A binder for this site on a putative GNAT family acetyltransferase from Kribbella faced two kinds of chemistry at once. The target's strands displayed positively charged arginines, while the neighbouring helices and C-terminal tail mixed nonpolar side chains with glutamates. Covering such a surface strips water from charged groups, a cost that new interactions have to repay.

The target sequence was: MDNDDVTVADAPEHHRYEARDASGALMGIATYRRTSDHITFLHTETMPEFQGRGVAGKVARQSLEDARAAGIKVRPACPYYIQYFEKHPEYADLLEGVAS

The starting antibody Fv was: VH: EVQLQQSGPELVQPGASVKISCKTSGYGFTILEHHWVKQSHGKSLEWIGGIIPAVDAISYKQSFKDKATLTVDKSSSTAYMELNSLTSEDSAVYYCATDVKDYWGQGTLVTVSA VL: DILLTQSPAILSVSPGERVSFSCRASQSIEDELHWFQQRINGSPRLLIEYADNLASGIPSRFSGSGSGTDFTLTINSVESEDIADYYCQQDYTFRYTFGSGTKLEIK

Predicted structure:
């Protein structure tokens, strides 16, 4: 139900994940740098008119599920992602920076 | 905001050991990579090793494998580096730093006197 | 381990000049090269992350470029406060390495 009005997708041309509503309005982003082995999330932002709706959490979840599916590691370098990993230990296996 | 606070300067005798602390305030202690860096007077920065508390990942530069031991205390959000069998060549400033490039401790001066 | 070679060891310039610092990696590190400034008696200070991203609070006269193995830090108009040692550092692997540094001096 709540996912029906939020679409999260990778926008590689802008080096970020984007959350958009059904009209295509940008709700939030997570900017990144990517190598062949890992993705580093550098900045998370939710647009003011969409705050308080769990947008950043939806972006984080989708981006981490994508990383798992692609077999790449994640380096959380922004406050939101660092705290997201603290709250969601089920993603700790993605942190394996030693493997690089 | 994350901040790293290191323990104070140490004056020690050759052959002794020293344990330097690096306390993380704010958030992220278990998720951040905690790295240690040596800088002898007038010399460049040298990586010693690093540890990720959440996954118990640890690695050392080869030359420090028998010199340094990295540990963490998750309950106090504190990383430690112990240097053993100290010689005058171990006299240096030691920094803790994280994989977030802005976060460095203030440095801990270790002086090994004859 | 990944070797970072910095050149030259010393740059001696006049105020207002443009200077460039070179860092070469022994293998591709993609864009994971970072530049630090260290003034006398100071801790390392981040200038540039990920080859070309200016760190928060750093003056726009600093810029970075490069990818792969060849990287450059540039100060487009040197000021007296820029007297320092400059280091490149890679974190492409968990096993960090630093260049040996370039000392910037004012004539």
């Amino acid at each position: 139900m709540d996912n029906d009005d939020v679409t999260v997708a990778d926008a590689p041309e802008h080096h970020r994940y984007e959350a958009r509503d059904a009209s295509g309005a940008l709700m939030g982003i997570a900017t990144y740098r990517r190598t062949s082995d890992h993705i580093t999330f550098l900045h998370t932002e939710t647009m003011p008119e969409f705050q308080g709706r769990g947008v950043a959490g939806k972006v984080a979840r989708q981006s981490l599920e994508d990383a798992r599916a692609a077999g790449i590691k994640v380096r959380p370098a922004c406050p939101y992602y660092i705290q997201y990993f603290e709250k969601h230990p089920e993603y700790a296996d993605l942190l394996e920076g030693v493997a690089s | 905001e994350v901040q790293l606070q290191q323990s104070g300067p140490e004056l020690v005798q050759p052959g002794a050991s020293v344990k330097i602390s690096c306390k993380t305030s704010g958030y992220g202690f278990t998720i951040l990579e905690h790295h240690w860096v040596k800088q002898s007077h007038g010399k460049s920065l040298e990586w010693i090793g690093g540890i990720i508390p959440a996954v118990d990942a640890i690695s050392y530069k080869q030359s420090f494998k028998d010199k340094a031991t990295l540990t963490v205390d998750k309950s106090s959000s504190t990383a430690y580096m112990e240097l053993n069998s100290l010689t005058s060549e171990d006299s240096a400033v030691y920094y803790c730093a994280t994989d977030v490039k802005d976060y460095w401790g203030q440095g801990t001066l270790v002086t090994v006197s004859a | 381990d990944i070797l970072l070679t910095q050149s030259p060891a010393i740059l001696s310039v006049s105020p207002g000049e443009r200077v460039s610092f070179s860092c070469r990696a022994s293998q591709s590190i993609e864009d994971e090269l970072h530049w630090f400034q260290q003034r006398i008696n100071g801790s390392p200070r981040l200038l540039i992350e990920y080859a070309d991203n200016l760190a928060s609070g750093i003056p726009s006269r600093f810029s970075g470029s490069g990818s792969g193995t060849d990287f450059t830090l540039t100060i487009n108009s040197v000021e007296s406060e820029d007297i320092a040692d400059y280091y490149c550092q890679q974190d492409y692997t968990f096993r960090y390495t630093f260049g040996s540094g370039t000392k910037l001096e004012i004539k």

Every structure and outcome here came from computation, so each is a plausible estimate and none is a measurement. Numbering runs sequentially along each chain. Binder residues are labelled heavy-chain or light-chain, and all others belong to the target. At the outset, the first heavy-chain loop lay against the helical patch around Ile82 and Glu86, and the light-chain loops surrounded Arg33, Thr35 and Arg75. This design was the initial running best.

The first step changed heavy-chain Tyr27 to Pro and was predicted to weaken binding. The tyrosine, in CDR-H1, had rested against Pro79, Ile82 and Gln83, whereas proline only grazed Glu86. Heavy-chain Glu33 also ended up near the similarly charged Glu96. Losing the broad aromatic cover over the helix was the likeliest cause, though proline may also have constrained the loop.

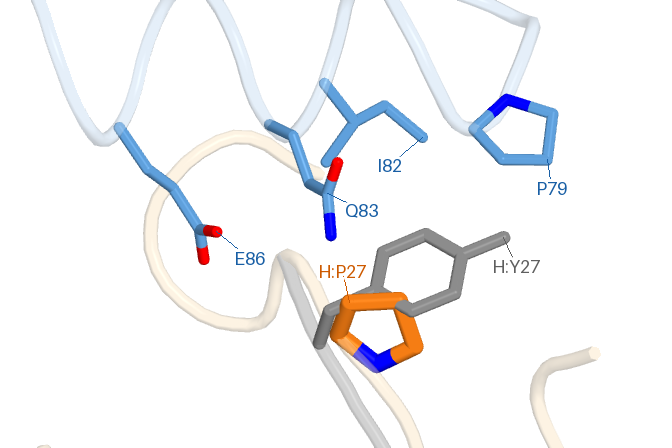
Heavy-chain Tyr27 to Pro beside Pro79, Ile82, Gln83 and Glu86, with the old side chain in gray, the new one in orange and target residues in blue. Throughout, dashed lines are the polar contacts of just the one model drawn; the text counts only contacts that most of the models share.

With light-chain Glu32 to Trp, computed binding went down. This CDR-L1 glutamate had touched Thr35, packed against and hydrogen-bonded to His38, and formed a salt bridge with Arg75. Tryptophan kept only the Thr35 contact, and other light-chain links to Arg33 and Arg75 disappeared. Heavy-chain Glu33 picked up a salt bridge to Arg75, but that apparently could not make up for putting a bulky, neutral ring into a polar network.

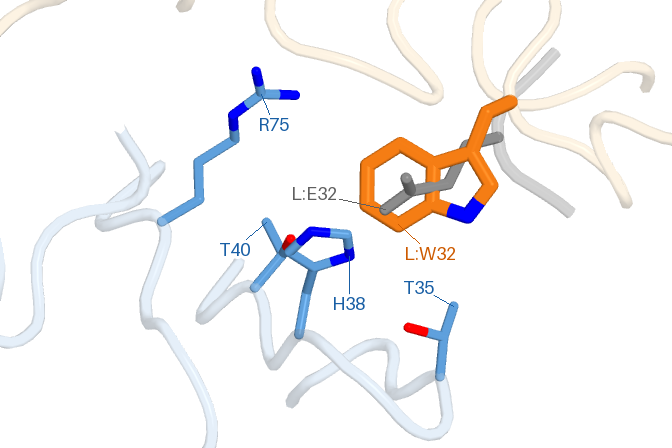
Light-chain Glu32 to Trp, with target Thr35, His38, Thr40 and Arg75.

Changing light-chain Asp91 to Glu in CDR-L3 decreased predicted affinity. Either acid allowed a backbone hydrogen bond to Arg75, but neighbouring light-chain Tyr92 lost its own backbone bond to that arginine, while heavy-chain Glu33 gained a salt bridge to it. The charge was unchanged, so the extra methylene may have disturbed the loop's fit around Arg75.

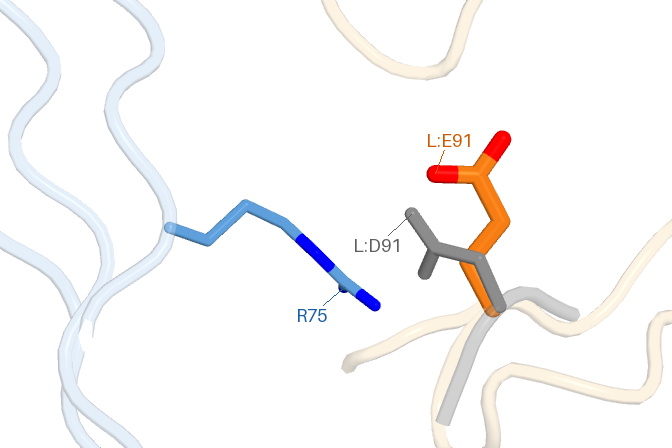
Light-chain Asp91 to Glu next to target Arg75.

The next step paired heavy-chain Gly28 to Ser with heavy-chain Ile31 to Ser and was predicted to destabilize the complex severely. The glycine backbone had hydrogen-bonded to Glu86, and the isoleucine had nestled among Ile82, Phe85, Glu86 and Leu95. The variant could not be placed reliably on the target, leaving its contacts unknown. Serine offers less backbone freedom than glycine and much less nonpolar surface than isoleucine, so either replacement could have been responsible.

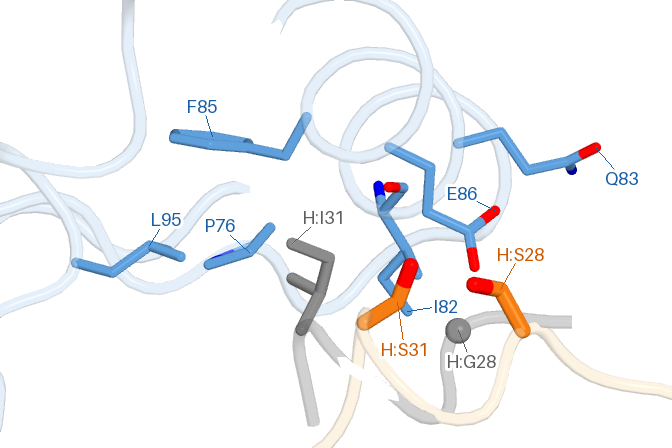
Heavy-chain Gly28 to Ser and Ile31 to Ser, laid onto the earlier design's pose near target Pro76, Ile82, Gln83, Phe85, Glu86 and Leu95.

When light-chain Tyr50 was changed to Asp, the modelled interface deteriorated sharply. The CDR-L2 ring had lain against Arg33 and Leu42. Aspartate still touched Arg33 and added a salt bridge, but no longer reached Leu42. Meanwhile, light-chain Asp52 and light-chain Asn53 lost their polar links to Arg33, and heavy-chain Glu33 approached Glu96. The replacement seemed to have merely exchanged one ion pair for another while giving up aromatic packing.

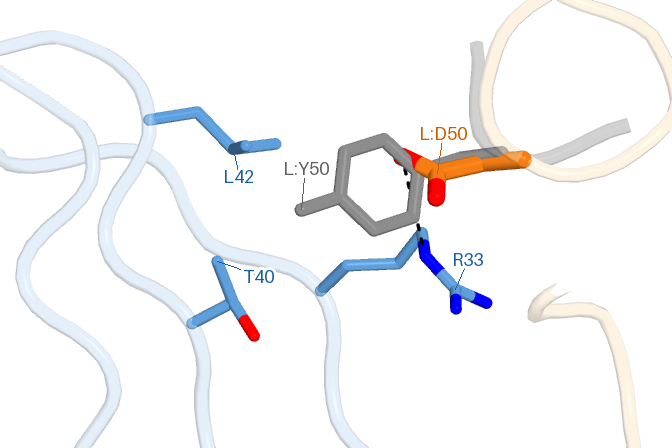
Light-chain Tyr50 to Asp, with target Arg33, Thr40 and Leu42.

Heavy-chain Ala54 to Val, made together with light-chain Thr93 to Leu, lowered computed binding. Both positions were peripheral. In CDR-H2, alanine had brushed Leu95, and valine brushed Ala92 as well; in CDR-L3, threonine had skimmed Arg75, and leucine found no consistent partner. Heavy-chain Ile52 gained contact with Gly97, but hydrogen bonds from light-chain Asn53 to Arg33 and light-chain Tyr92 to Arg75 were lost. The added nonpolar bulk bought little packing, and neither replacement could be blamed alone.

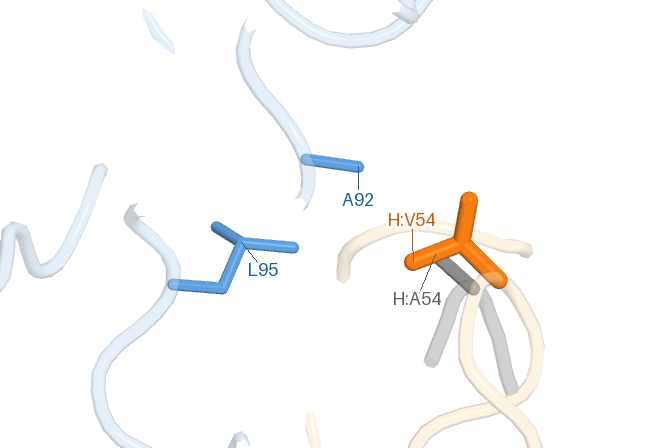
Heavy-chain Ala54 to Val near target Ala92 and Leu95.

Combining heavy-chain Phe29 to Tyr with light-chain Tyr92 to Gly brought a large decrease in predicted affinity. The phenylalanine had hardly reached Glu86, whereas the light-chain tyrosine had leaned on Thr35 and bonded to Arg75 through its backbone. No dependable binding arrangement emerged afterwards. Glycine would remove that packing and could loosen CDR-L3, although the heavy-chain replacement might also have contributed.

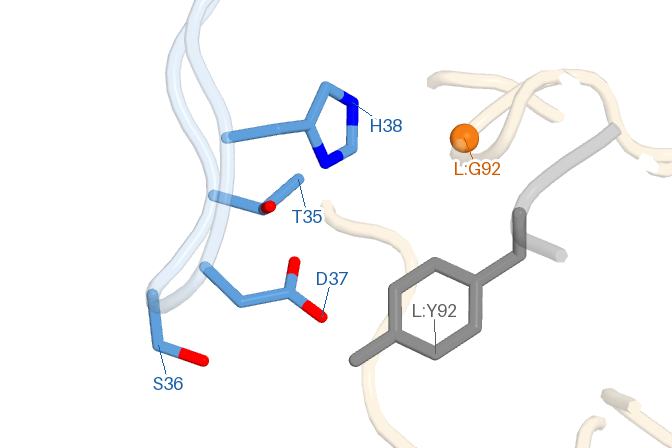
Light-chain Tyr92 to Gly alongside target Thr35, Ser36, Asp37 and His38.

Light-chain Asp31 to Gly and light-chain Tyr50 to Arg were jointly predicted to weaken binding greatly. The aspartate's salt bridge to Arg33 vanished, and glycine made no lasting contact. The new arginine packed against Arg33 and Leu42, as tyrosine had, but set its positive charge beside that of Arg33. Removing an attraction while adding a repulsion plausibly explained the result.

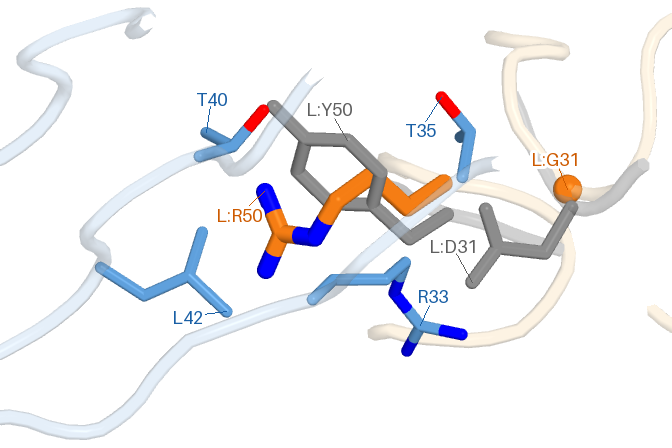
Light-chain Asp31 to Gly and Tyr50 to Arg, with target Arg33, Thr35, Thr40 and Leu42.

Light-chain Asp31 to Thr left computed binding about the same. A hydrogen bond to Arg33 took the place of the salt bridge, and light-chain Asp52 and light-chain Asn53 lost their polar links to that residue. This tolerance suggested that individual ion pairs with Arg33 were worth little, and that the earlier light-chain Tyr50 to Asp replacement had suffered more from losing the ring. The starting design remained the running best.

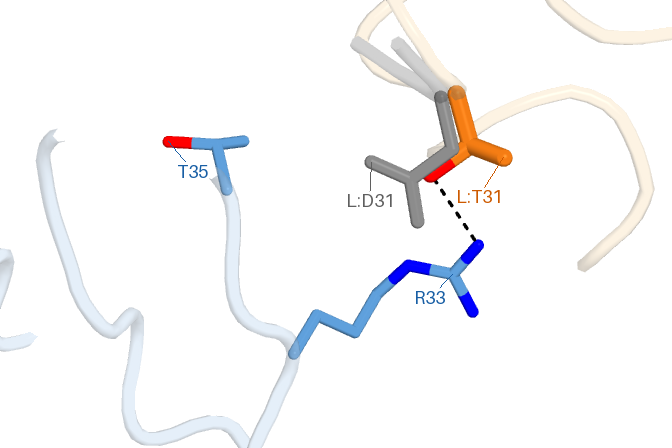
Light-chain Asp31 to Thr beside target Arg33 and Thr35.

Heavy-chain Val55 to Lys was predicted to strengthen binding. The CDR-H2 valine had touched Ala92, while lysine stretched along Leu95, Glu96 and Gly97 and hydrogen-bonded to the Leu95 backbone. Heavy-chain Ile52 and heavy-chain Ser59 also gained packing against Val98. A long side chain ending in a hydrogen-bond donor suits a loop with accessible carbonyls, and the closer engagement of the tail apparently outweighed having positive Lys73 nearby. This variant became the running best.

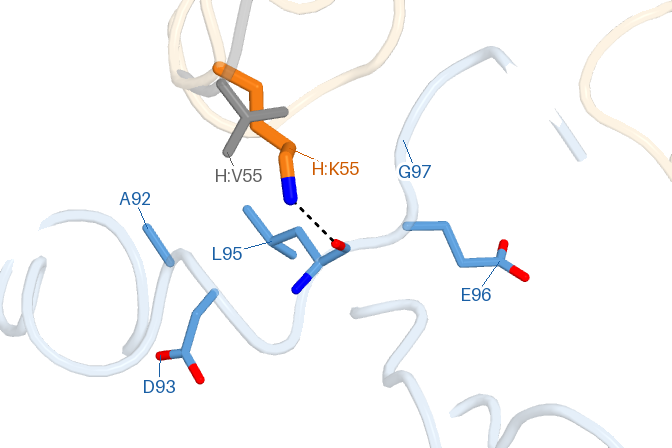
Heavy-chain Val55 to Lys, with target Ala92, Asp93, Leu95, Glu96 and Gly97.

On that background, heavy-chain Ile31 to Val sent computed binding steeply down. Isoleucine had contacted Ile82, Phe85, Glu86 and Leu95; with valine, the antibody's position on the target became uncertain. Valine is also nonpolar and branched but has one carbon fewer, so this single replacement implied that the patch required a close fit in size and shape. The isoleucine stayed.

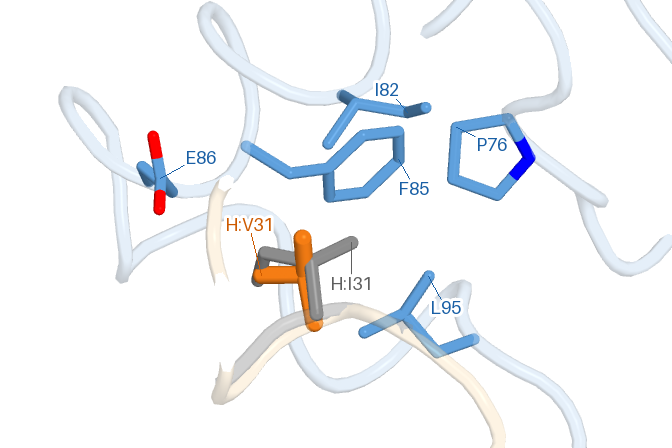
Heavy-chain Ile31 to Val, laid onto the earlier design's pose among target Pro76, Ile82, Phe85, Glu86 and Leu95.

With heavy-chain Ile52 to Leu and light-chain Asn53 to Leu together, the modelled interface improved. The heavy-chain position gave up packing on Val98 for glancing contact with Leu95 and Glu96. The light-chain asparagine had by then been only skimming Arg33, and leucine settled against it, a reminder that arginine offers packing surface as well as charge. Elsewhere, heavy-chain Ile31 gained Pro76, while heavy-chain Lys55 lost Glu96 and heavy-chain Ser59 lost Val98. The gains presumably outweighed the losses, but neither replacement was tested alone. Both entered the running best.

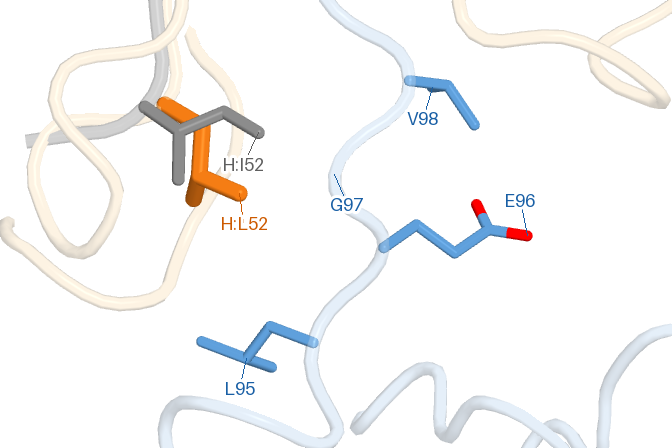
Heavy-chain Ile52 to Leu near target Leu95, Glu96, Gly97 and Val98.

Heavy-chain Gly28 to Lys plus heavy-chain Ile31 to Met was predicted to destabilize the complex markedly. Beforehand, the glycine backbone had bonded to Glu86 and the isoleucine had sat against Pro76, Ile82, Phe85 and Glu86. Afterwards, the modelled placement was too doubtful to interpret. Lysine may have altered the loop's shape, or flexible methionine may have fitted poorly, and the pair was discarded.

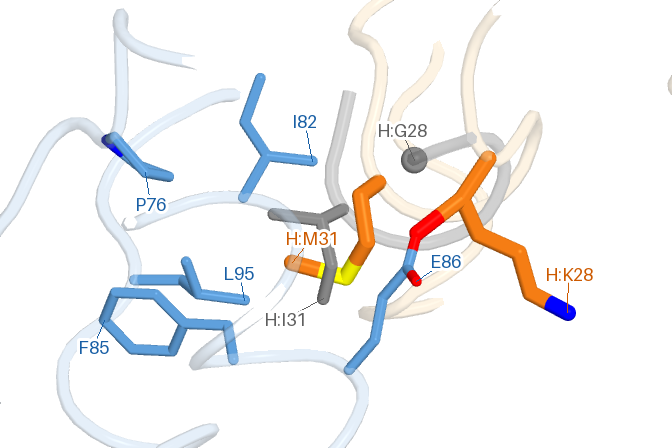
Heavy-chain Gly28 to Lys and Ile31 to Met, with target Pro76, Ile82, Phe85, Glu86 and Leu95.

After heavy-chain Phe29 to Leu, predicted affinity decreased. Both side chains made only marginal contact with Glu86, and heavy-chain Leu32 even gained packing against Ile82. The contacts did not explain the outcome, though the ring may have supported CDR-H1 from within. The phenylalanine was retained.

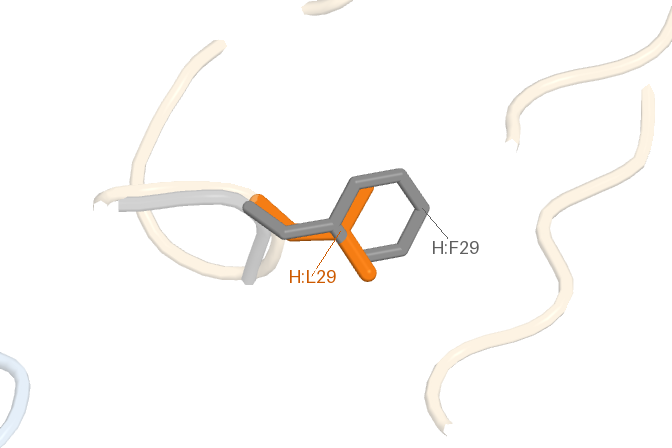
Heavy-chain Phe29 to Leu, with no target residue close enough to be drawn.

Light-chain Asp52 to Glu made essentially no difference to predicted affinity. Glutamate preserved the salt bridge to Arg33 and added packing against it, and heavy-chain Ile31 regained Leu95, but light-chain Tyr50 lost a backbone hydrogen bond to Arg33. These changes appeared to cancel, and the replacement was not carried forward.

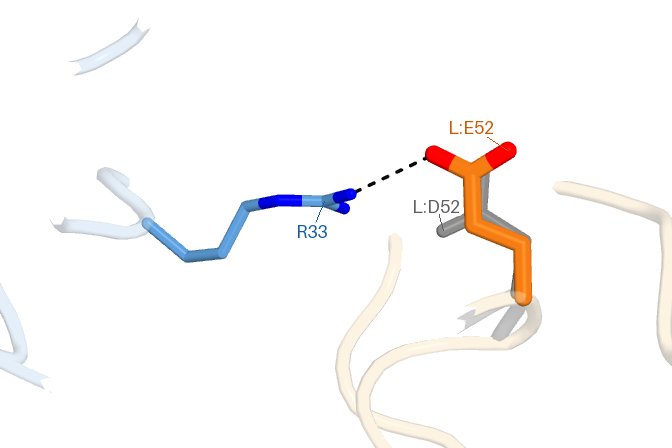
Light-chain Asp52 to Glu beside target Arg33.

The best design overall carried heavy-chain Val55 to Lys, heavy-chain Ile52 to Leu and light-chain Asn53 to Leu. It was predicted to bind more strongly than the start, and its interface was modelled with confidence.

Its sequence was: VH: EVQLQQSGPELVQPGASVKISCKTSGYGFTILEHHWVKQSHGKSLEWIGGILPAKDAISYKQSFKDKATLTVDKSSSTAYMELNSLTSEDSAVYYCATDVKDYWGQGTLVTVSA VL: DILLTQSPAILSVSPGERVSFSCRASQSIEDELHWFQQRINGSPRLLIEYADLLASGIPSRFSGSGSGTDFTLTINSVESEDIADYYCQQDYTFRYTFGSGTKLEIK

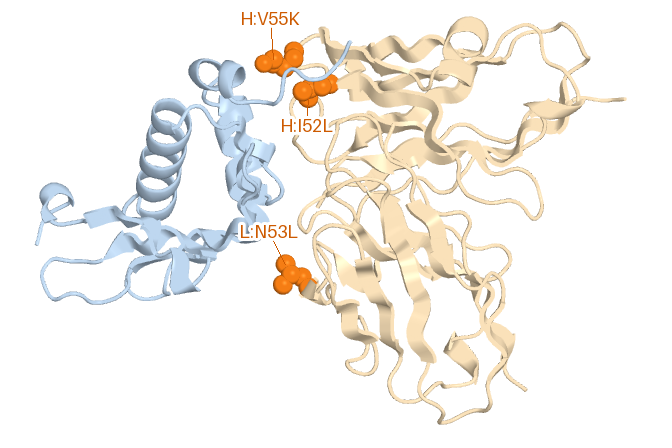
The whole final complex, with the target in pale blue, the binder in pale orange and side chains that differ from the start as orange spheres.

Against the target's helical patch, the predictions favored closely fitted nonpolar side chains: an aromatic ring at heavy-chain 27 and, above all, isoleucine at heavy-chain 31. They also favored keeping heavy-chain Phe29 and probably heavy-chain Gly28, which was never changed alone. Along the tail, they preferred a long hydrogen-bond donor at heavy-chain 55 that could reach the Leu95 backbone.

On the strands, the predictions treated the two arginines differently. Around Arg75 and His38 they favored a precise polar arrangement, with glutamate at light-chain 32, aspartate at light-chain 91 and, less certainly, tyrosine at light-chain 92. Around Arg33 they favored packing from light-chain Tyr50, and from light-chain Leu53 when paired with heavy-chain Leu52, while tolerating threonine at light-chain 31 and either acid at light-chain 52. They argued against shrinking the nonpolar anchors, trading a well-seated ring for a salt bridge, and shifting the charge around Arg33 toward positive.